Interviewer: What is the target, and where does the binder sit on it?

Designer: It is a Fido domain-containing protein from Actinomycetes. An 82-residue minibinder lies across a patch of its helices and neighbouring loops. Every structure and binding outcome here is computed rather than measured.

Interviewer: The target sequence is: MTEYLDANDVIQIAEITLGGRVGVRDWGLLQSAVARPQASVFGEDAYPTLFDKAAALLHSVSSNHSLVDGNKRTGWASAAVFLHINGHPLKEPLDEDAAEEFVLAVAQSQLSNPEIANRLRLFVA

The starting binder is: MTLQEKLKEAWKNATPEERKLYLALALPYIFGPSGNFNEEFFKQMLEKYKEILRKSPKAYEVAREFAKELPEIKELLEEFEQ

Predicted structure:
Amino acid sequence: MTEYLDANDVIQIAEITLGGRVGVRDWGLLQSAVARPQASVFGEDAYPTLFDKAAALLHSVSSNHSLVDGNKRTGWASAAVFLHINGHPLKEPLDEDAAEEFVLAVAQSQLSNPEIANRLRLFVA
Amino acid sequence: MTLQEKLKEAWKNATPEERKLYLALALPYIFGPSGNFNEEFFKQMLEKYKEILRKSPKAYEVAREFAKELPEIKELLEEFEQ
């Protein structure tokens, strides 16, 4: 059974990642972002695989500007935590340049959700 | 059980406070020494959650598993146990 992050989890991730308190610019956008992985269309999961779910989370948090600062880093960290708590830790060593380039493309909405999901598979062990 | 399997099981039944501790443990593990991890802030957060470690055998077990992988967590747990 899939474990999910809520808005308070994402705020905590942001605070740890940025090293301080984090402002929430729009609480509704944050709630929408954390709910997206569980979205349903016609009674079926809109994001059926773990990686589809992680992709939805990464895209929404990184691009919808729910936080005052650190949306890209928080989006990446949240997706990584989501995959980790569901049994898919990141590779060691992490190709940090590839990850940075990937997250920028996601935040700019340059990739479809399936493309994001497929790329996420390349970063996990 | 792997660390990931133990974390997933612990997460399922975690209180909001336990989740905060689990996230504080998981993020250094996920990003390792090469991440943009603020060690001083992380240590301050773990100090804040000492009561969770005392009150929750499950949370303590999870923290010990992370300590096997991360010297910073091991060091903090050794200080806590003193």
């Amino acid at each position: 059974m899939t474990e999910y992050l809520d808005a308070n989890d994402v705020i905590q991730i942001a605070e740890i990642t940025l090293g301080g308190r984090v402002g929430v610019r729009d609480w509704g956008l944050l709630q929408s972002a954390v709910a997206r992985p569980q979205a349903s269309v016609f009674g079926e999961d809109a994001y059926p695989t773990l990686f589809d779910k992680a992709a939805a989370l990464l895209h929404s948090v990184s691009s919808n500007h729910s936080l005052v600062d650190g949306n890209k880093r928080t989006g990446w960290a949240s997706a990584a935590v989501f995959l980790h708590i569901n049994g898919h830790p990141l590779k060691e060593p992490l190709d940090e340049d590839a990850a940075e380039e990937f997250v920028l493309a996601v935040a700019q909405s340059q990739l479809s959700n399936p493309e994001i999901a497929n790329r996420l598979r390349l970063f996990v062990a | 059980m792997t660390l990931q399997e133990k974390l997933k099981e612990a997460w399922k039944n975690a209180t909001p406070e336990e989740r905060k501790l689990y996230l504080a443990l998981a993020l250094p593990y996920i990003f390792g020494p090469s991440g943009n991890f603020n060690e001083e802030f992380f240590k301050q957060m773990l100090e804040k959650y000492k009561e969770i470690l005392r009150k929750s055998p499950k949370a303590y077990e999870v923290a010990r598993e992370f300590a096997k992988e991360l010297p910073e967590i091991k060091e903090l747990l050794e200080e806590f146990e003193q």

Round one changes binder Leu23 to Phe and Ile30 to Val, both in helix 2. Leu23 rests against target Asp9, Gln12 and Ile13, and Ile30 against target Ala80, Val81, His84 and Leu90. Is the pair an upgrade?

Designer: No, a large predicted downgrade, with no reliable placement of the binder. Phenylalanine may crowd one spot while valine underfills the other, but their effects can't be separated.

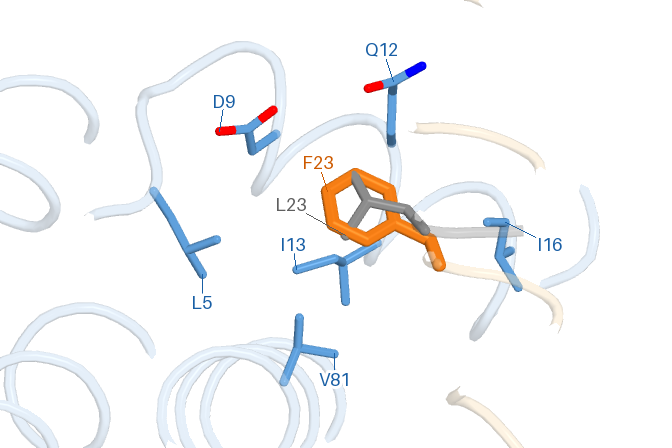
Leu23 to Phe near target Asp9, Gln12 and Ile13, with the old side chain gray, the new one orange and target residues blue. Dashes in these pictures mark polar contacts in a single prediction; the discussion ignores those that don't recur across predictions.

Interviewer: Round two changes Lys12 to Tyr in helix 1 and Tyr49 to Arg in helix 3. Lys12 touches target Glu3, and Tyr49 grazes target Gln12. How would this change the interaction?

Designer: It would weaken it, in the prediction. The new residues make the same contacts, so those don't explain it, though losing a positive charge beside Glu3 might contribute.

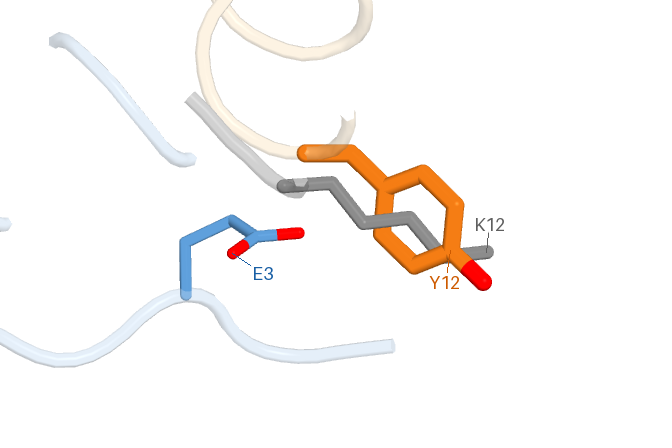
Lys12 to Tyr beside target Glu3.

Interviewer: Round three changes Tyr29 to His in helix 2, where the tyrosine leans on target His84. True or false: this would boost affinity.

Designer: True, predicted affinity goes up, and His29 joins the running best. It only brushes target Leu90 and Glu92. Binder Leu7 and Phe66 now reach target His84, and binder Arg19 hydrogen-bonds to the backbone of target Tyr4, while binder Ile30 and Phe31 lose some packing. The smaller ring may let the surrounding interface settle better.

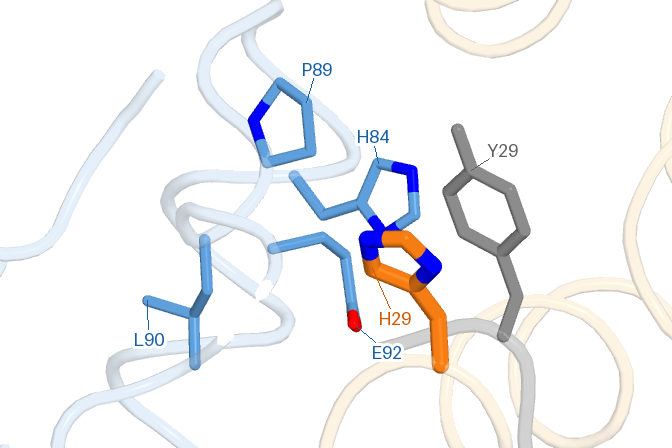
Tyr29 to His with target His84, Leu90 and Glu92.

Interviewer: Round four changes Lys8 to Trp in helix 1 and Phe41 to Arg in helix 3. Lys8 touches target Glu3 and hydrogen-bonds to the backbone of target Met1. Phe41 covers target Glu15, Ile16, Gly19 and Gly20. Does this improve binding?

Designer: No, it makes modelled binding worse. Trp8 lies along target His84 through Gly87, hydrogen-bonding to the Ile85 backbone, while Arg41 keeps only target Gly19. Losing the old contacts may outweigh those gains.

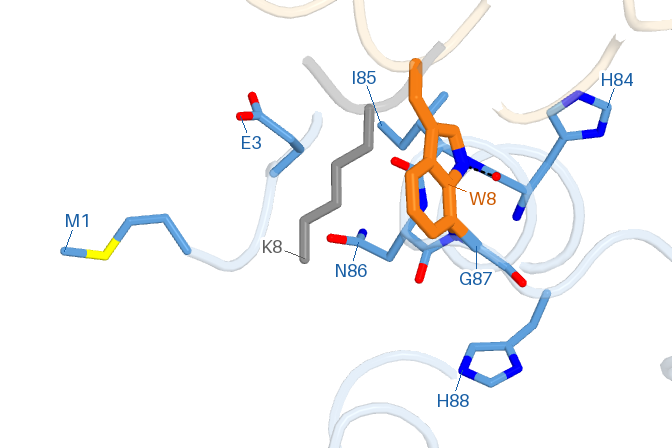
Lys8 to Trp with target Met1, Glu3 and His84 through Gly87.

Interviewer: Round five changes Leu23 to Tyr and Pro33 to Arg, both in helix 2. Leu23 meets target Asp9, Gln12 and Ile13, and Pro33 skims target Glu96. If built, would this variant beat the running best?

Designer: Probably not; it is predicted to fall far short. Tyr23 adds a hydrogen bond to target Asp9 and reaches target Ile16 and Val81, and Arg33 forms a salt bridge with target Glu92. However, binder Arg19 loses its bond to target Tyr4. Both aromatic replacements at position 23 occur in poor variants, suggesting limited room, though neither comes alone.

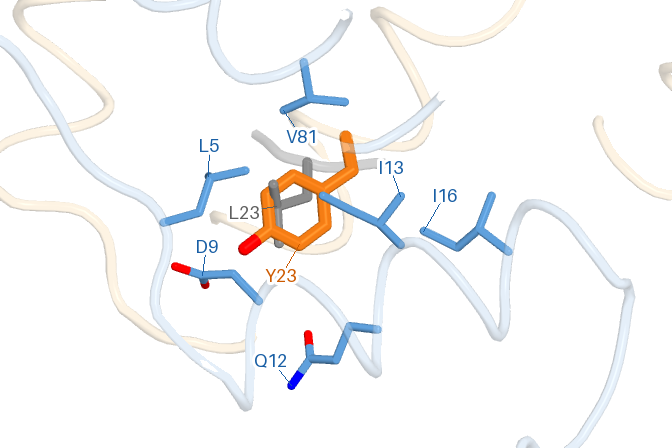
Leu23 to Tyr among target Asp9, Gln12, Ile13, Ile16 and Val81.

Interviewer: Round six changes Phe31 to Tyr in helix 2 and Phe41 to Glu. Phe31 currently touches target Thr17, and Phe41 still covers the patch around target Glu15 and Ile16. Is that an upgrade?

Designer: No, a predicted downgrade. Tyr31 keeps its contact, but Glu41 scarcely reaches target Gly19. A carboxylate is plausibly a poor substitute for a nonpolar ring beside an isoleucine and another acid.

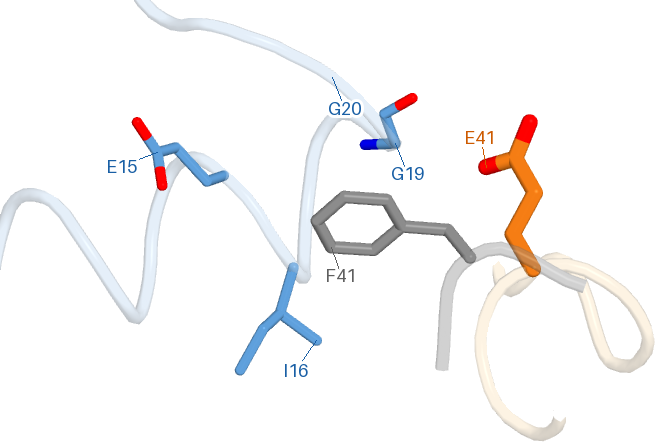
Phe41 to Glu with target Glu15, Ile16, Gly19 and Gly20.

Interviewer: Round seven changes Leu70 to Val, in a binder loop with no lasting target contact. How would that affect the interaction?

Designer: It is expected to weaken it. Val70 makes no lasting contact either, so the interface offers no explanation. Leucine may help support the binder's own fold.

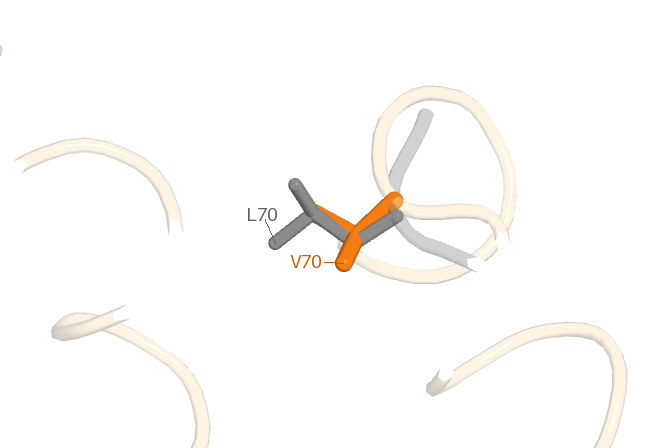
Leu70 to Val, with no target residue close enough to draw.

Interviewer: Round eight changes Trp11 to Phe in helix 1. The tryptophan sits against target Glu3, Leu5, Asp9 and Ile85. True or false: affinity would rise.

Designer: False; computed affinity goes down. Phe11 keeps target Glu3 and Ile85 but loses Leu5 and Asp9, probably because the smaller ring spans less of this surface.

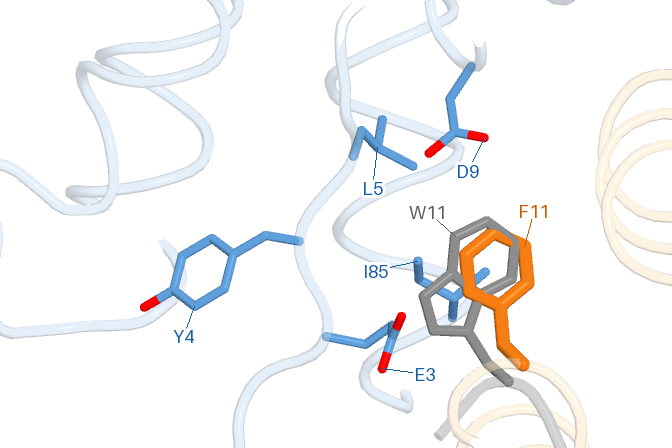
Trp11 to Phe with target Glu3, Leu5, Asp9 and Ile85.

Interviewer: Round nine pairs Trp11 to Phe with Asn38 to Ser. Trp11 starts with those same contacts, and Asn38, in a binder loop, grazes target Gly19. Does this improve binding?

Designer: Yes, by a large predicted margin, and both replacements carry forward. The binder shifts, Phe11 touches target Glu3, Leu5 and Ile85, and binder Gln4 and Lys8 pick up target His84 and Ile85, respectively. Ser38 is the only difference from round eight, so it earns the credit despite having no persistent target contact. It may reshape the loop and reseat the binder.

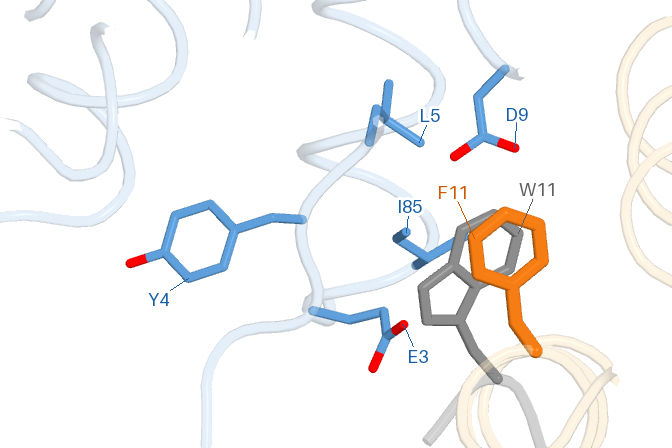
Trp11 to Phe beside target Glu3, Tyr4, Leu5, Asp9 and Ile85.

Interviewer: Round ten changes Phe11 to Trp and Pro33 to Gly. Phe11 touches target Glu3, Leu5 and Ile85, while Pro33 now has no regular partner. Would this variant, if built, beat the running best?

Designer: Most likely, yes, by the prediction, and both are kept. Trp11 regains target Asp9 and hydrogen-bonds to the backbone of target Tyr4, while Gly33 stays off the target. Tryptophan's larger ring and NH donor could explain the gain, consistent with round eight, but glycine's share is unknown.

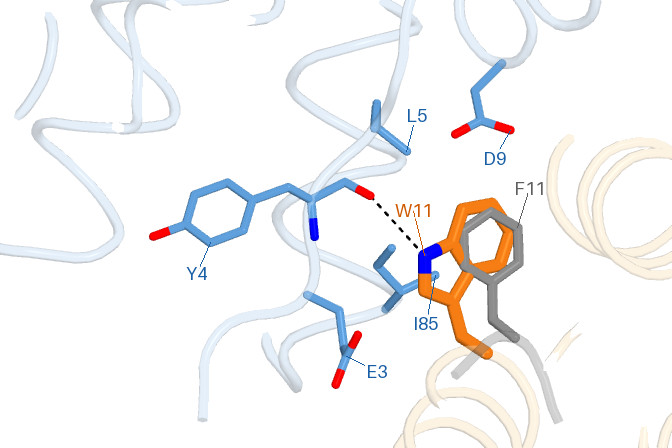
Phe11 to Trp with target Glu3, Tyr4, Leu5, Asp9 and Ile85.

Interviewer: Round eleven changes Arg19 to Gln and Leu23 to Ala in helix 2. Arg19 forms a salt bridge with target Asp9, and Leu23 nestles against target Asp9, Gln12 and Ile13. An upgrade?

Designer: No, a severe predicted downgrade, and no trustworthy bound arrangement emerges. Removing a charge and a hydrophobic side chain together probably leaves too little to hold this target helix.

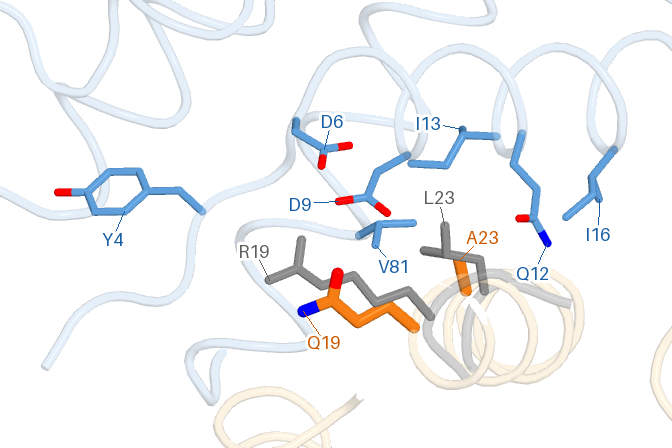
Leu23 to Ala and Arg19 to Gln with target Asp6, Asp9, Gln12 and Ile13.

Interviewer: Round twelve changes Ala24 to Phe and Ile30 to Gln, also in helix 2. Ala24 brushes target Gln12 and Ile16, and Ile30 sits among target Ala80, Val81, His84 and Leu90. How would the interaction change?

Designer: It would weaken, as modelled. The binder shifts and Phe24 rests on target Ile16, but Gln30 leaves the old patch and just reaches target Glu96. A polar amide likely suits that mostly nonpolar patch poorly, although the bulky Phe24 could also drive the shift.

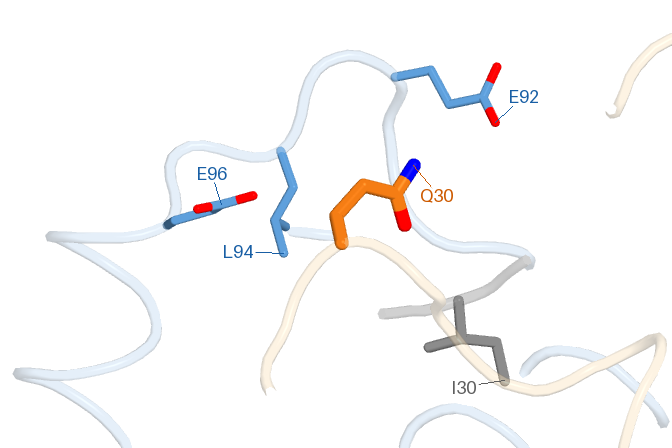
Ile30 to Gln near target Glu92, Leu94 and Glu96, with the old binder laid onto the new pose.

Interviewer: Round thirteen changes Lys8 to Gln. The lysine bonds to the backbone of target Met1 and touches target Glu3 and Ile85. True or false: this would boost affinity.

Designer: False; predicted affinity stays about level, so Lys8 remains. Gln8 keeps target Ile85 and trades Met1 and Glu3 for Asn86, suggesting that the lysine's charge and hydrogen bond are dispensable.

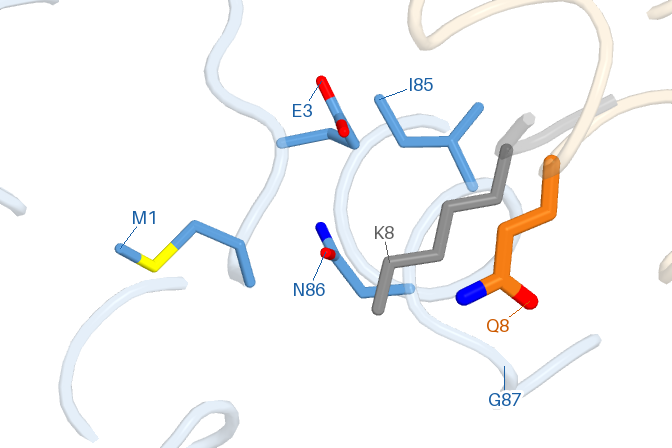
Lys8 to Gln with target Met1, Glu3, Ile85 and Asn86.

Interviewer: Round fourteen combines Gln4 to Asn with Lys8 to Gln, both in helix 1. Gln4 lies against target His84, Gly87 and Pro89, and Lys8 starts as before. Does this improve binding?

Designer: No, it's roughly neutral in the prediction, and neither is kept. Asn4 hydrogen-bonds to the side chain and backbone of target His84, and Gln8 touches target Ile85 and Gly87. Binder Ile30 loses target Ala80 and Val81, so gains and losses may cancel.

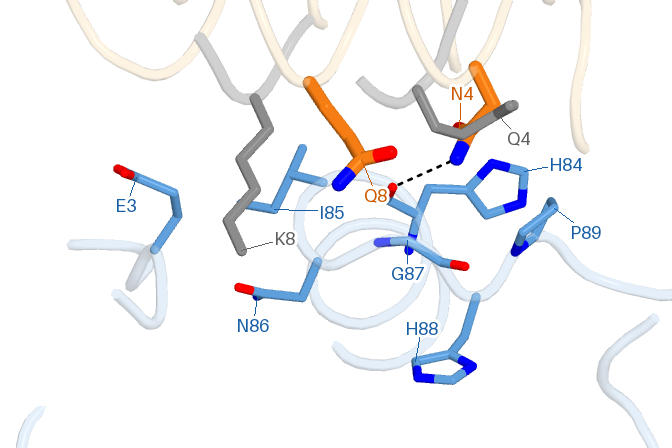
Gln4 to Asn and Lys8 to Gln with target His84, Ile85, Gly87 and Pro89.

Interviewer: Round fifteen changes Gln4 to Tyr and Phe41 to Gly. Gln4 has those same partners, and Phe41 now rests on target Ile16. If built, would it beat the running best?

Designer: Probably not; it is expected to fall far short. Tyr4 keeps glutamine's partners, while Gly41 loses hold of the target and binder Met45 moves onto target Ile16. Glycine removes the ring and tends to destabilize helices, making it the likelier cause, though Tyr4 isn't cleared.

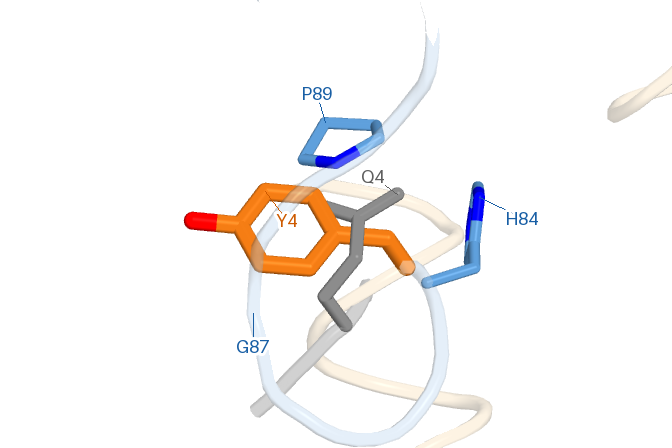
Gln4 to Tyr with target His84, Gly87 and Pro89.

Interviewer: Round sixteen changes Arg19 to Lys, at the salt bridge with target Asp9. Is it an upgrade?

Designer: No, more of a predicted sidegrade, so Arg19 stays. Lys19 bridges to target Asp6 and Asp9, while binder Lys20 and Tyr49 lose their hydrogen bonds to target Gln12. Either positive side chain seems to serve.

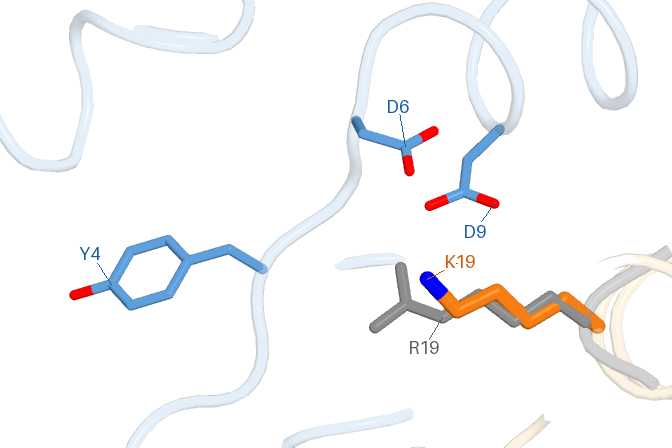
Arg19 to Lys with target Tyr4, Asp6 and Asp9.

Interviewer: Round seventeen changes Gln4 to Asn and, in helix 2, Lys20 to Gln. Gln4 meets target His84, Gly87 and Pro89, while Lys20 touches target Gln12 and hydrogen-bonds to it through its own backbone. How would the interaction change?

Designer: It is predicted to weaken. Asn4 bonds to target His84, and Gln20 still touches target Gln12 but lacks the bond. Asn4 is tolerated in round fourteen, which points toward Gln20. The same bond disappears harmlessly in round sixteen, so the lost charge may matter more.

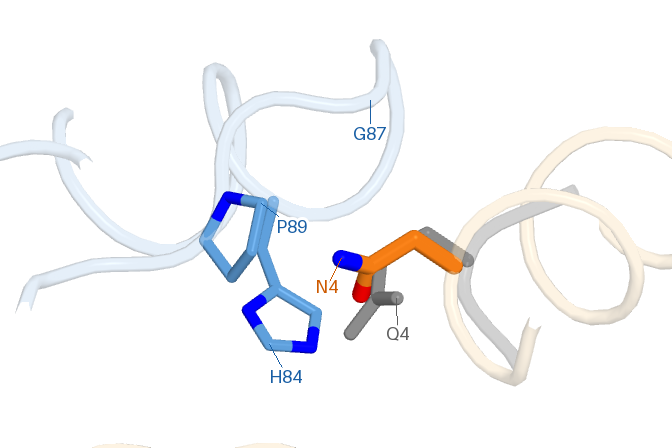
Gln4 to Asn with target His84, Gly87 and Pro89.

Interviewer: Which design is best overall?

Designer: The one from round ten, which differs from the start by Tyr29 to His, Pro33 to Gly and Asn38 to Ser. It is predicted to bind far better than the start, and its interface is modelled with confidence.

Its sequence is: MTLQEKLKEAWKNATPEERKLYLALALPHIFGGSGNFSEEFFKQMLEKYKEILRKSPKAYEVAREFAKELPEIKELLEEFEQ

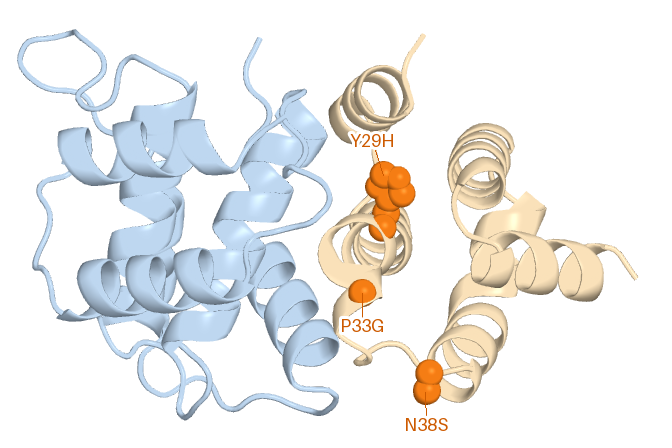
The whole final complex, with the target pale blue, the binder pale orange and side chains that differ from the start as orange spheres.

Interviewer: So what does this target want from a binder?

Designer: The predictions favor a hydrophobic face on helix 2. Binder Leu23 and Leu27 together cover target Ile13, Ile16 and Val81, while binder Ile30 and Phe31 cover the patch around target Trp76, Ala80 and Leu90. Around that core, they favor tryptophan at binder position 11, spanning target Leu5 and Ile85, a positive charge at 19 facing target Asp9, and probably lysine at 20 and phenylalanine at 41. They also favor histidine over tyrosine at 29 and serine at loop position 38, whose benefits look indirect. Binder positions 4 and 8 tolerate modest polar replacements.

They argue against shortening binder Leu70. With the caution that the evidence comes from paired replacements, they also argue against aromatic rings or alanine at 23, smaller or polar side chains at 30, and charged residues or glycine at 41.